Substitutions in a minibinder for an Aliivibrio antirestriction protein

A glutamate stands among tyrosines and leucines on a largely helical face of the target, an antirestriction protein from an unclassified Aliivibrio (possibly just one domain of it). Facing it is a 93-residue minibinder. Every structure and effect described here is computed, and none comes from a binding measurement.

Target sequence: MFHKMAPTAYLILESNIYNFASKYIKDYDGGSWNFEEIEDVWYAYPHIGECVLFNPNNYFEETVDEKIAGLAITMYTYNQLAWHYHGTNNVLCEFFIDRYYTLREHCNSAEIFRFLD

Starting binder: NKEESRKKFTKLAQLLAKANKKYNKENGLDDDKIFFSMSPVELLEELEEVIEEESEEEKLLVADFLEELKKYKESDLPLIEALAEIVSKIFNQ

Folding the sequences together gives this model.
């Protein structure tokens, strides 16, 4: 089922990752990204070294390494997309929410949980 | 080849993010507004503007996508359905 939508779902995801990176990583200017998996769930992180990750909605603002920033943005994006498609596109909603909770279950970063809060 | 497809996919995703941000700003939408408020023709219009700042080499990375998107100028399809058709054609080859 989700294999038929998978390339489109990943385009949606990756596009929104870059959108939210431009909003929540200070001085983000594009550039190259790495792609990795945790428990077969894809996430991305930028090649920027240490960066300031911030969330104006909960006043989080901390300097973190690139992997923490990338994973935080990726998890945020999965969650936002799940909410967006909830009730309107069940296939995409399930695709994104299942991956969000898998990452959340295997994430041990206090910074990420504070960012997402 | 796989590396070239990754490069095309990455550039496309970056440009879609720019187009979405531009569209949201022009329409008074929140910065947090998720991509897909726009129609296929509206996306085409935004993409044609944001791509003007790219080098000719970078424009070539998304040329096939833009050509396919142009076929949806008169379409009433929701953007996500149009994207599914286009992405399937370009990235499943």
């Amino acid at each position: 089922m989700f294999h038929k939508m998978a390339p489109t779902a990943y385009l949606i995801l990756e596009s929104n990752i870059y959108n939210f990176a431009s909003k929540y990583i200070k001085d983000y200017d594009g550039g190259s990204w790495n792609f990795e998996e945790i428990e077969d769930v894809w996430y991305a992180y930028p090649h920027i070294g240490e960066c300031v990750l911030f969330n104006p909605n909960n006043y989080f603002e901390e300097t973190v390494d690139e992997k923490i920033a990338g994973l935080a943005i990726t998890m945020y994006t999965y969650n936002q997309l799940a909410w967006h498609y909830h009730g309107t596109n069940n296939v995409l909603c399930e695709f994104f929410i299942d991956r969000y909770y898998t990452l959340r279950e295997h994430c041990n970063s206090a910074e990420i949980f504070r960012f997402l809060d | 080849n796989k590396e070239e497809s990754r490069k095309k996919f990455t550039k496309l995703a970056q440009l879609l993010a720019k187009a979405n941000k531009k569209y949201n700003k022009e329409n008074g939408l929140d910065d947090d507004k998720i991509f897909f408020s726009m129609s296929p023709v509206e996306l085409l219009e935004e993409l044609e503007e944001v791509i003007e700042e790219e080098s000719e080499e970078e424009k070539l990375l998304v040329a096939d996508f833009l050509e396919e998107l142009k076929k949806y100028k008169e379409s009433d399809l929701p953007l996500i359905e149009a994207l599914a058709e286009i992405v399937s054609k370009i990235f499943n080859q």

That glutamate is target E14. At the start, the binder's helix 1 runs past it, from target Y10 to N19. A binder loop reaches target N16, K23 and H84, and binder helix 4 lies by target P7, I12 and L92. Substitutions are always in the binder, and each step is made on and compared with the incumbent, the best design so far.

1. What does A to E at position 84 do? This helix 4 alanine only grazes target T8. Prediction: Affinity stays about level, and the starting design remains the incumbent. The glutamate lies against target M5 and T8, while binder D32 loses its hydrogen bond to target Y24. There seems to be room for a longer side chain, but its charge finds no partner.

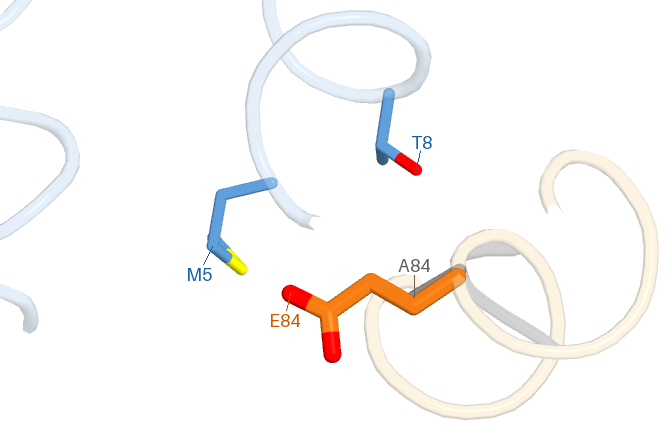
A to E at position 84 beside target M5 and T8, with the old side chain gray, the new one orange and target residues blue, as in all the close-ups. These views use one predicted model apiece and draw its polar contacts as dashes; the text follows the consensus of the predictions, so the two can differ.

2. How does L to Q at position 83 fare? The leucine, also in helix 4, makes only faint contact with target T8. Prediction: The modelled interaction gets weaker, so the leucine stays. Glutamine brushes target T8 and L11. The contacts explain little, though a polar amide may be a poor fit beside these largely nonpolar neighbors.

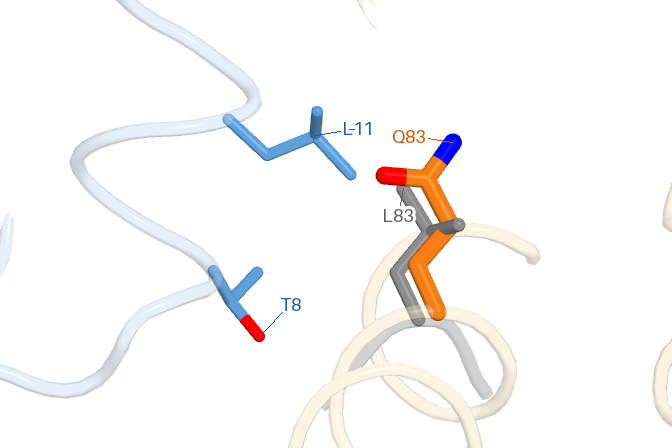
L to Q at position 83, with target T8 and L11.

3. What follows from R to Y at position 6 together with L to R at position 83? In helix 1, R6 forms a salt bridge with target E14 and rests against target F35; L83 skims target T8. Prediction: The design is expected to bind far worse and is dropped. It cannot be placed reliably on the target, so no new contacts can be read. Removing a charge pair and putting a charge in place of leucine could both contribute.

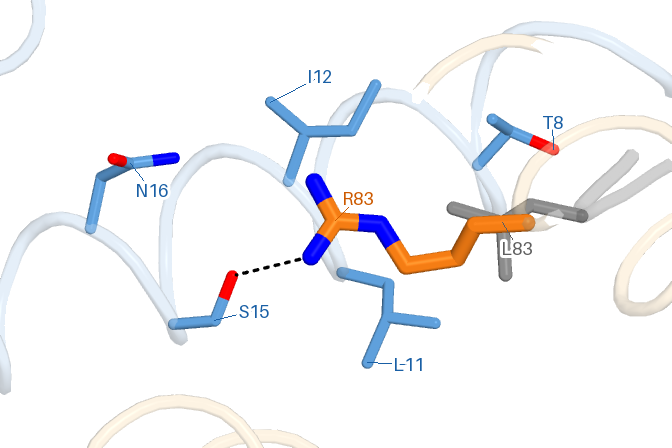
L to R at position 83, with target T8, L11, I12, S15 and N16.

4. What about R to K at position 6 alone? The arginine pairs with target E14 and touches target F35. Prediction: This substitution is expected to hurt, and it is set aside. Lysine still meets F35 but forms no salt bridge, and binder A17 and I80 lose contact with target N19 and Y85, respectively. Positive charge alone appears insufficient: arginine's longer reach and broad guanidinium group probably let it engage E14.

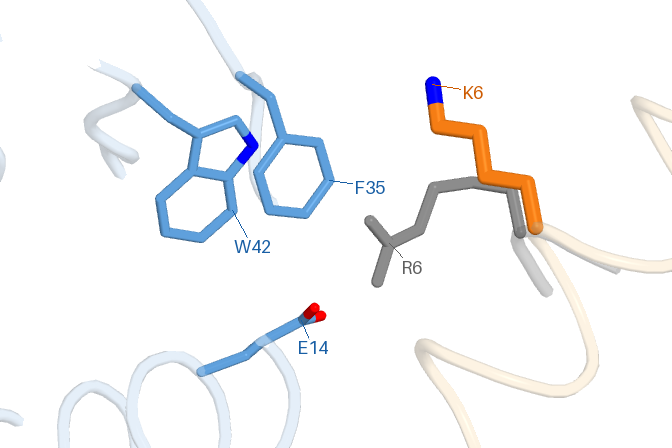
R to K at position 6, with target E14, F35 and W42.

5. And R to E at position 6? Again the residue replaced is the one spanning target E14 and F35. Prediction: Computed affinity decreases, leaving the incumbent in place. The glutamate holds no lasting contact with the target; binder F9 also leaves target E14, and binder A17 leaves target N19. An acid cannot replace the salt bridge and may repel E14.

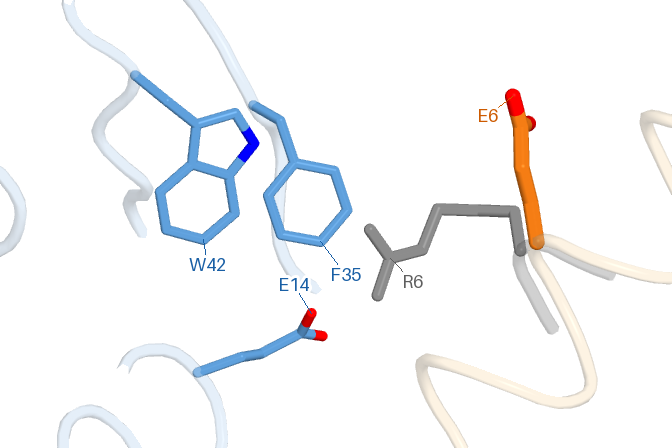
R to E at position 6, with target E14, F35 and W42.

6. What comes of F to Y at position 36? This loop phenylalanine sits against target I12. Prediction: The modelled interaction is about as strong as before, and the substitution is not adopted. Tyrosine contacts target H84 instead, and the hydrogen bond from binder D32 to target Y24 disappears. The ring seems to trade one neighbor for another without net gain.

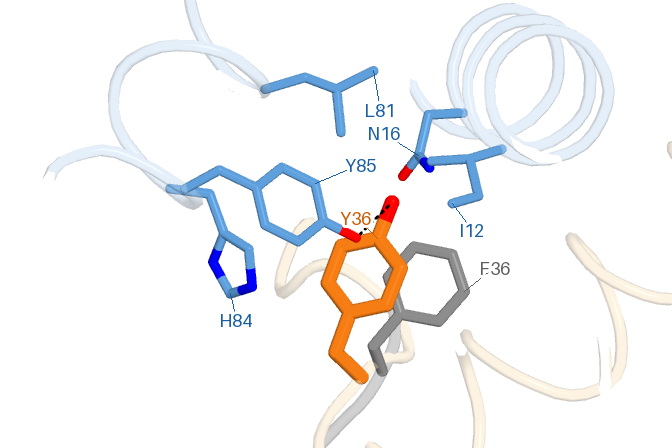
Position 36 changed from F to Y, near target I12, H84 and Y85.

7. How does the design respond to A to F at position 13? The alanine, in helix 1, nestles among target E14, S15 and Y18. Prediction: The modelled interaction gets much weaker, and alanine is retained. The new ring touches target L11, E14 and Y18, but binder F9 and L12 both lose L11, and F9 gives up E14 while picking up target F2. The likely cause is crowding, with a bulky ring displacing its neighbors where the helices lie close together.

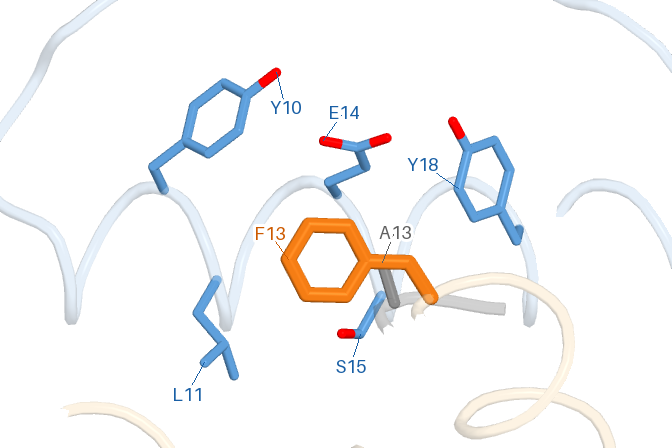
A to F at position 13, with target L11, E14, S15 and Y18.

8. What is the effect of K to Q at position 33? The loop lysine has only a glancing contact with target N19. Prediction: Affinity hardly moves, so the incumbent stands. Glutamine keeps no regular contact with the target, and binder F36 slips off target I12. Position 33 probably contributes little to the interface.

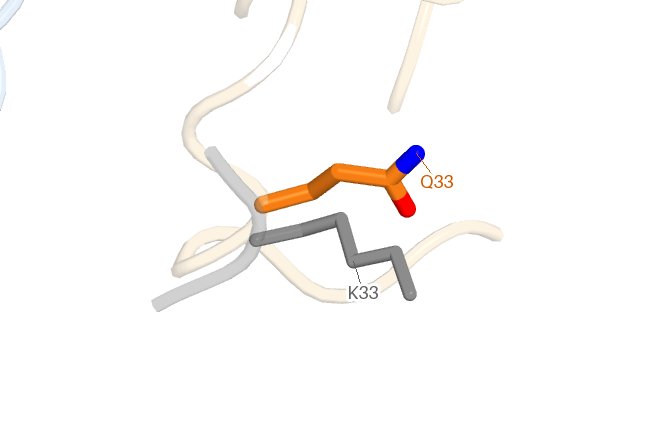
K to Q at position 33, with no target residue near enough to be drawn.

9. What happens with L to V at position 16 plus A to N at position 17? In helix 1, the leucine touches target L11 and the alanine touches target Y18 and N19. Prediction: The pair is predicted to bind better and becomes the incumbent. V16 just reaches target S15, while N17 lies along target S15, Y18 and N19. In helix 4, binder L83 and A84 gain backbone hydrogen bonds with target T8, and L83 meets target L11, although binder D32 loses its bond to target Y24. The binder may settle into a closer fit, but neither substitution can be credited separately.

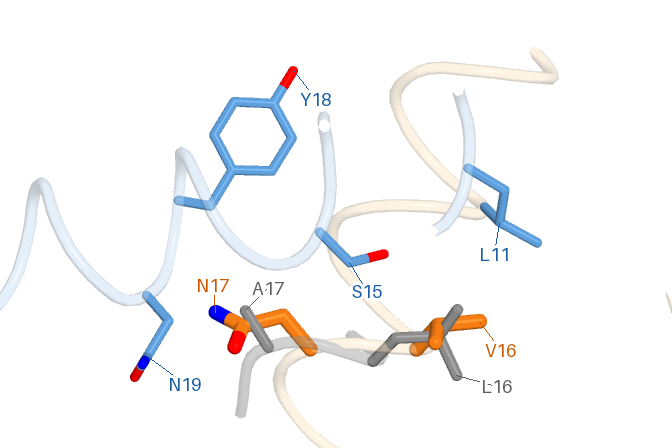
L to V at position 16 and A to N at position 17, with target L11, S15, Y18 and N19.

10. On this incumbent, what does R to L at position 6 do? The arginine still joins target E14 and F35. Prediction: A large decrease in affinity is expected, and the arginine stays. Leucine finds no stable partner, and contacts lapse between binder F9 and target E14, binder D32 and target K23, and binder L83 and target L11. A shorter, nonpolar side chain offers the glutamate nothing, which plausibly loosens the wider interface.

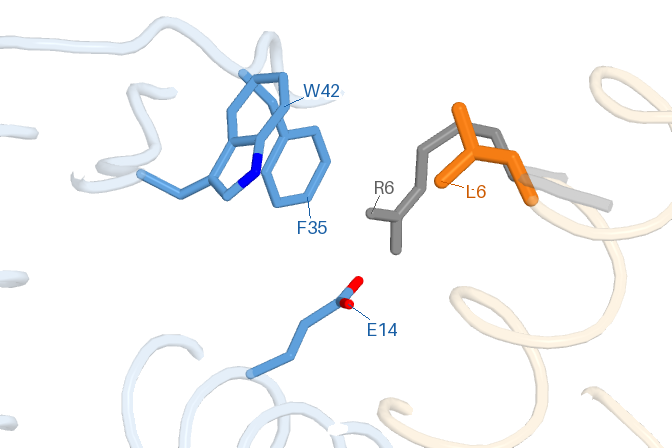
R to L at position 6, with target E14, F35 and W42.

11. How about I to L at position 34? This loop isoleucine touches target F20 and Q80 and has a backbone hydrogen bond with target N16. Prediction: The design is expected to bind about equally well, and isoleucine is kept. Leucine reproduces those contacts, though binder D32 no longer leans on target K23. The spot appears indifferent to where the side chain branches.

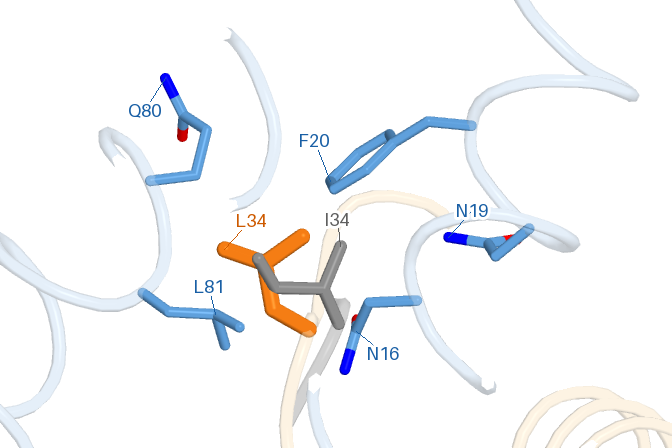
I to L at position 34, with target N16, F20 and Q80.

12. What results from S to Y at position 88? The helix 4 serine is only just in reach of target K4 and P7. Prediction: The modelled interaction gets stronger, making this the new incumbent. Tyrosine lies against target H3 and K4. Binder E85 gains a salt bridge with K4 and binder A84 meets target M5, while binder L83 loses target L11. The ring probably covers surface near the target's N-terminus that serine is too small to use.

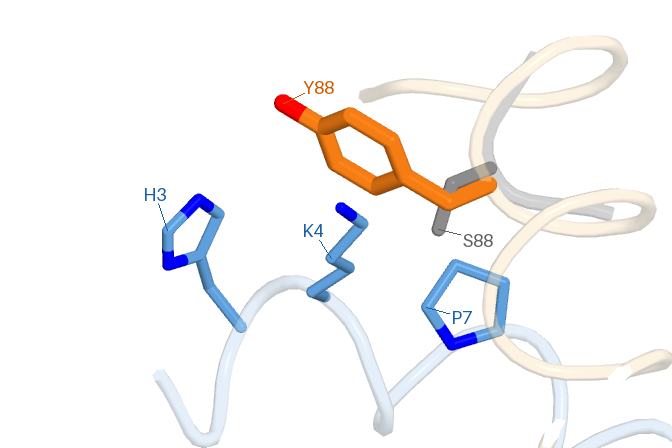
S to Y at position 88, with target H3, K4 and P7.

13. What do I to V at position 80 and L to K at position 83 do together? In helix 4, I80 contacts target I12 and L92, while L83 touches target T8 and shares a backbone hydrogen bond with it. Prediction: Computed affinity decreases sharply, and the pair is discarded. V80 meets target M5 instead, and K83 keeps only the hydrogen bond. Helix 1 contacts shift too, with binder A13 losing its backbone bond with target S15. Lysine is a suspect, since the other polar replacements for L83 also accompany predicted losses, but this step does not isolate it.

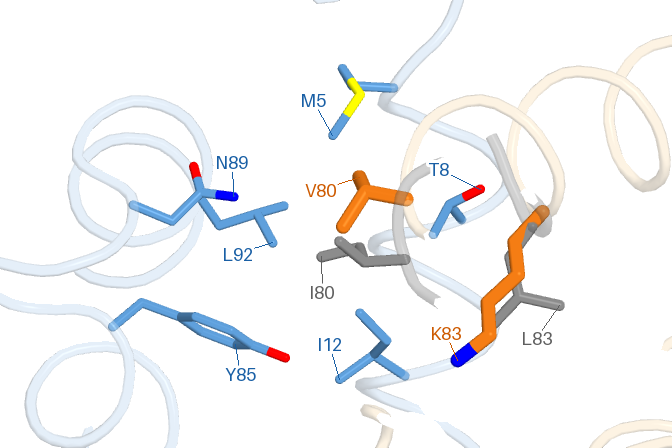
I to V at position 80 and L to K at position 83, with target M5, T8, I12 and L92.

14. What if I to V at position 80 comes with Y to F at position 88? The isoleucine touches target I12 and L92, and the tyrosine touches target H3 and K4. Prediction: Affinity is essentially unchanged, and neither substitution is carried forward. V80 contacts target M5 and L92, and F88 adds target P7 to H3 and K4. The tyrosine hydroxyl looks dispensable. Valine seems tolerable too, which points further toward the lysine in step 13.

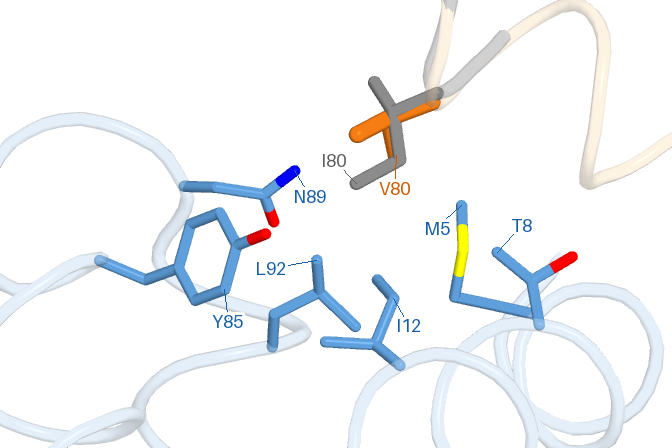
I to V at position 80, with target M5, I12 and L92.

15. Where does N to L at position 17 lead? The asparagine lies along target S15, Y18 and N19. Prediction: No clear change in binding is expected, so asparagine remains. Leucine holds Y18 and N19; binder F36 gains target L11, and binder K21 loses its hydrogen bond to target S22. Covering this surface may matter more than having an amide.

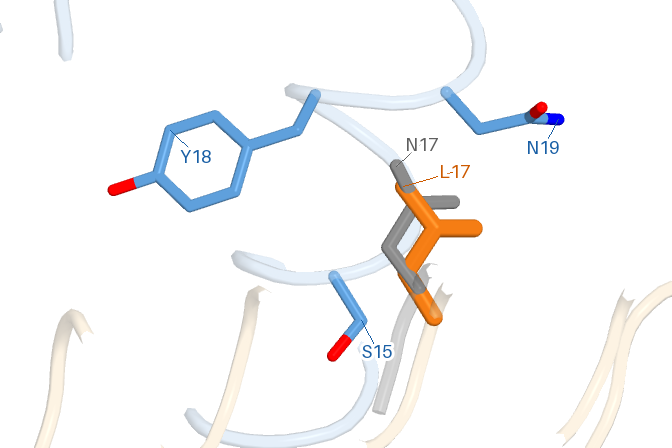
N to L at position 17, with target S15, Y18 and N19.

16. How does Y to W at position 88 turn out? The tyrosine rests on target H3 and K4. Prediction: The modelled interaction holds steady, and the incumbent keeps its tyrosine. Tryptophan contacts both residues as well as target P7. An aromatic ring apparently suffices here, with no reward for a larger one.

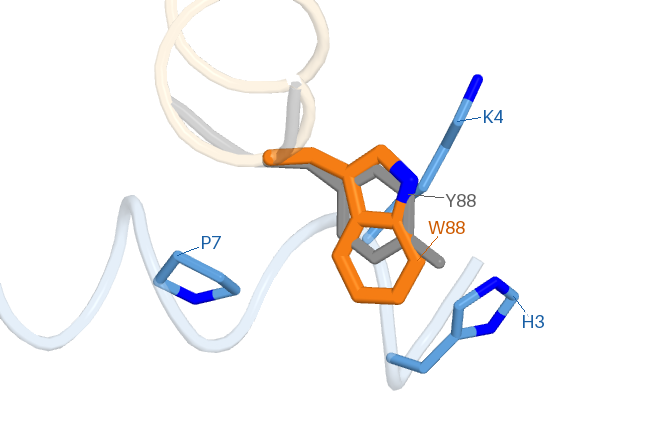
Y to W at position 88, with target H3, K4 and P7.

17. What does R to W at position 6 bring? The arginine has its salt bridge to target E14 and its contact with target F35. Prediction: The design is predicted to bind much worse and is not kept. Tryptophan touches F35, and binder T10 now hydrogen bonds to E14, but binder I80 loses target L92 and binder Y88 loses target H3. Neither the ring nor the neutral hydrogen bond seems to replace the charge pair, which every variant at this position lacks.

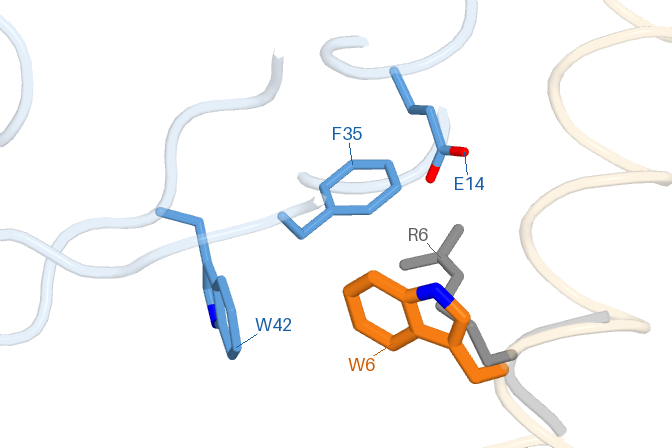
R to W at position 6, with target E14, F35 and W42.

18. What is the result of F to V at position 9 with I to L at position 34? In helix 1, F9 spreads over target Y10, L11 and E14; in this incumbent, I34 touches target Q80 and L81. Prediction: The combination is expected to hurt, and the incumbent stands. V9 only skims L11 and E14, while L34 meets target N16, F20, L81 and H84. Binder T10 gains a hydrogen bond to E14, and binder D31 loses its salt bridge with target K23. Since leucine at 34 makes little difference in step 11, the missing ring is the likelier cause.

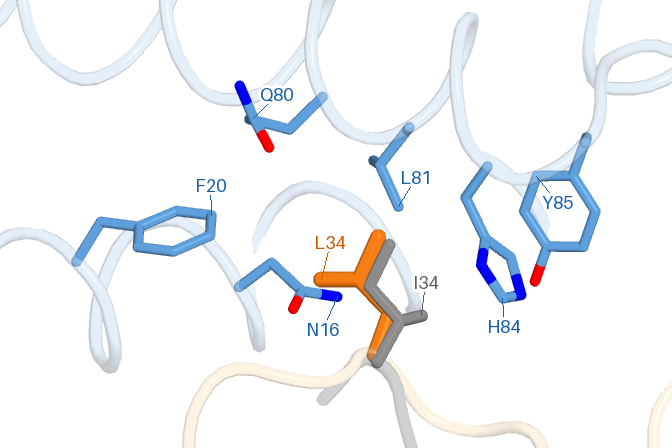
I to L at position 34, with target N16, F20, Q80, L81 and H84.

19. What about I to L at position 34 with A to V at position 84? The isoleucine contacts target Q80 and L81; the alanine touches target M5 and has a backbone hydrogen bond with target T8. Prediction: Affinity comes out much the same, and the pair is not adopted. L34 meets target N19 and makes a backbone hydrogen bond with target N16. V84 keeps the alanine's interactions and also presses against target K4 and T8, but binder I80 loses target L92. These gains and losses may cancel.

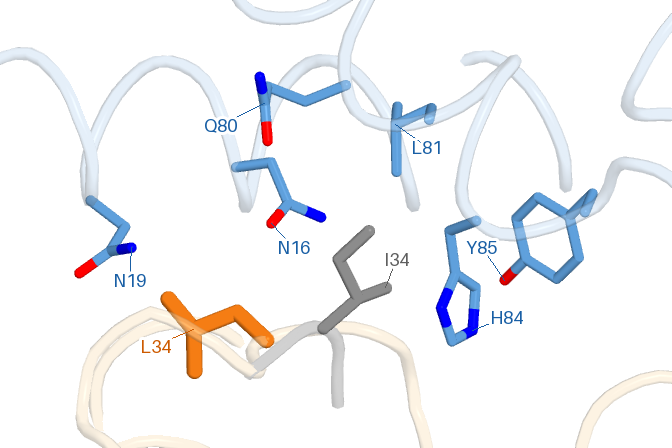
I to L at position 34, with target N16, N19, Q80 and L81.

The best design overall comes from step 12 and carries L to V at position 16, A to N at position 17 and S to Y at position 88. It is predicted to bind better than the starting design, and its interface is modelled with confidence.

Final binder: NKEESRKKFTKLAQLVNKANKKYNKENGLDDDKIFFSMSPVELLEELEEVIEEESEEEKLLVADFLEELKKYKESDLPLIEALAEIVYKIFNQ

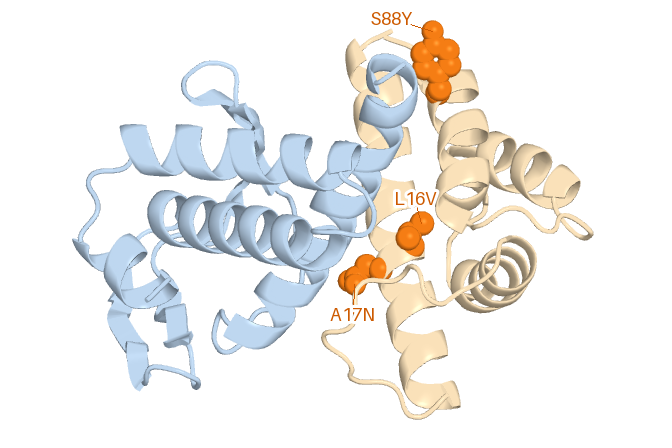
The whole final complex, with the target pale blue, the binder pale orange and the side chains that differ from the start as orange spheres.

What does this target want from a binder? On helix 1, the predictions favor arginine at position 6, paired with target E14 and resting on target F35; lysine, glutamate, leucine and tryptophan all fall short. They favor a small residue at 13, where phenylalanine appears to crowd the interface, and probably a large ring at 9 over target Y10 and L11. Valine at 16 and asparagine at 17 are favored as a pair, with leucine an equal alternative at 17.

On helix 4, they favor an aromatic residue at 88 against target H3 and K4, beside the salt bridge from binder E85 to K4. Position 83 is best left as leucine near target T8, avoiding polar or positively charged replacements, while 80 appears to accept isoleucine or valine and 84 tolerates some added bulk. In the loop, binder D31 and D32 pair with target K23, and the conservative substitutions tried at 33, 34 and 36 bring no predicted gain. Above all, the predictions argue against breaking the salt bridge to target E14 or forcing a bulky side chain into position 13.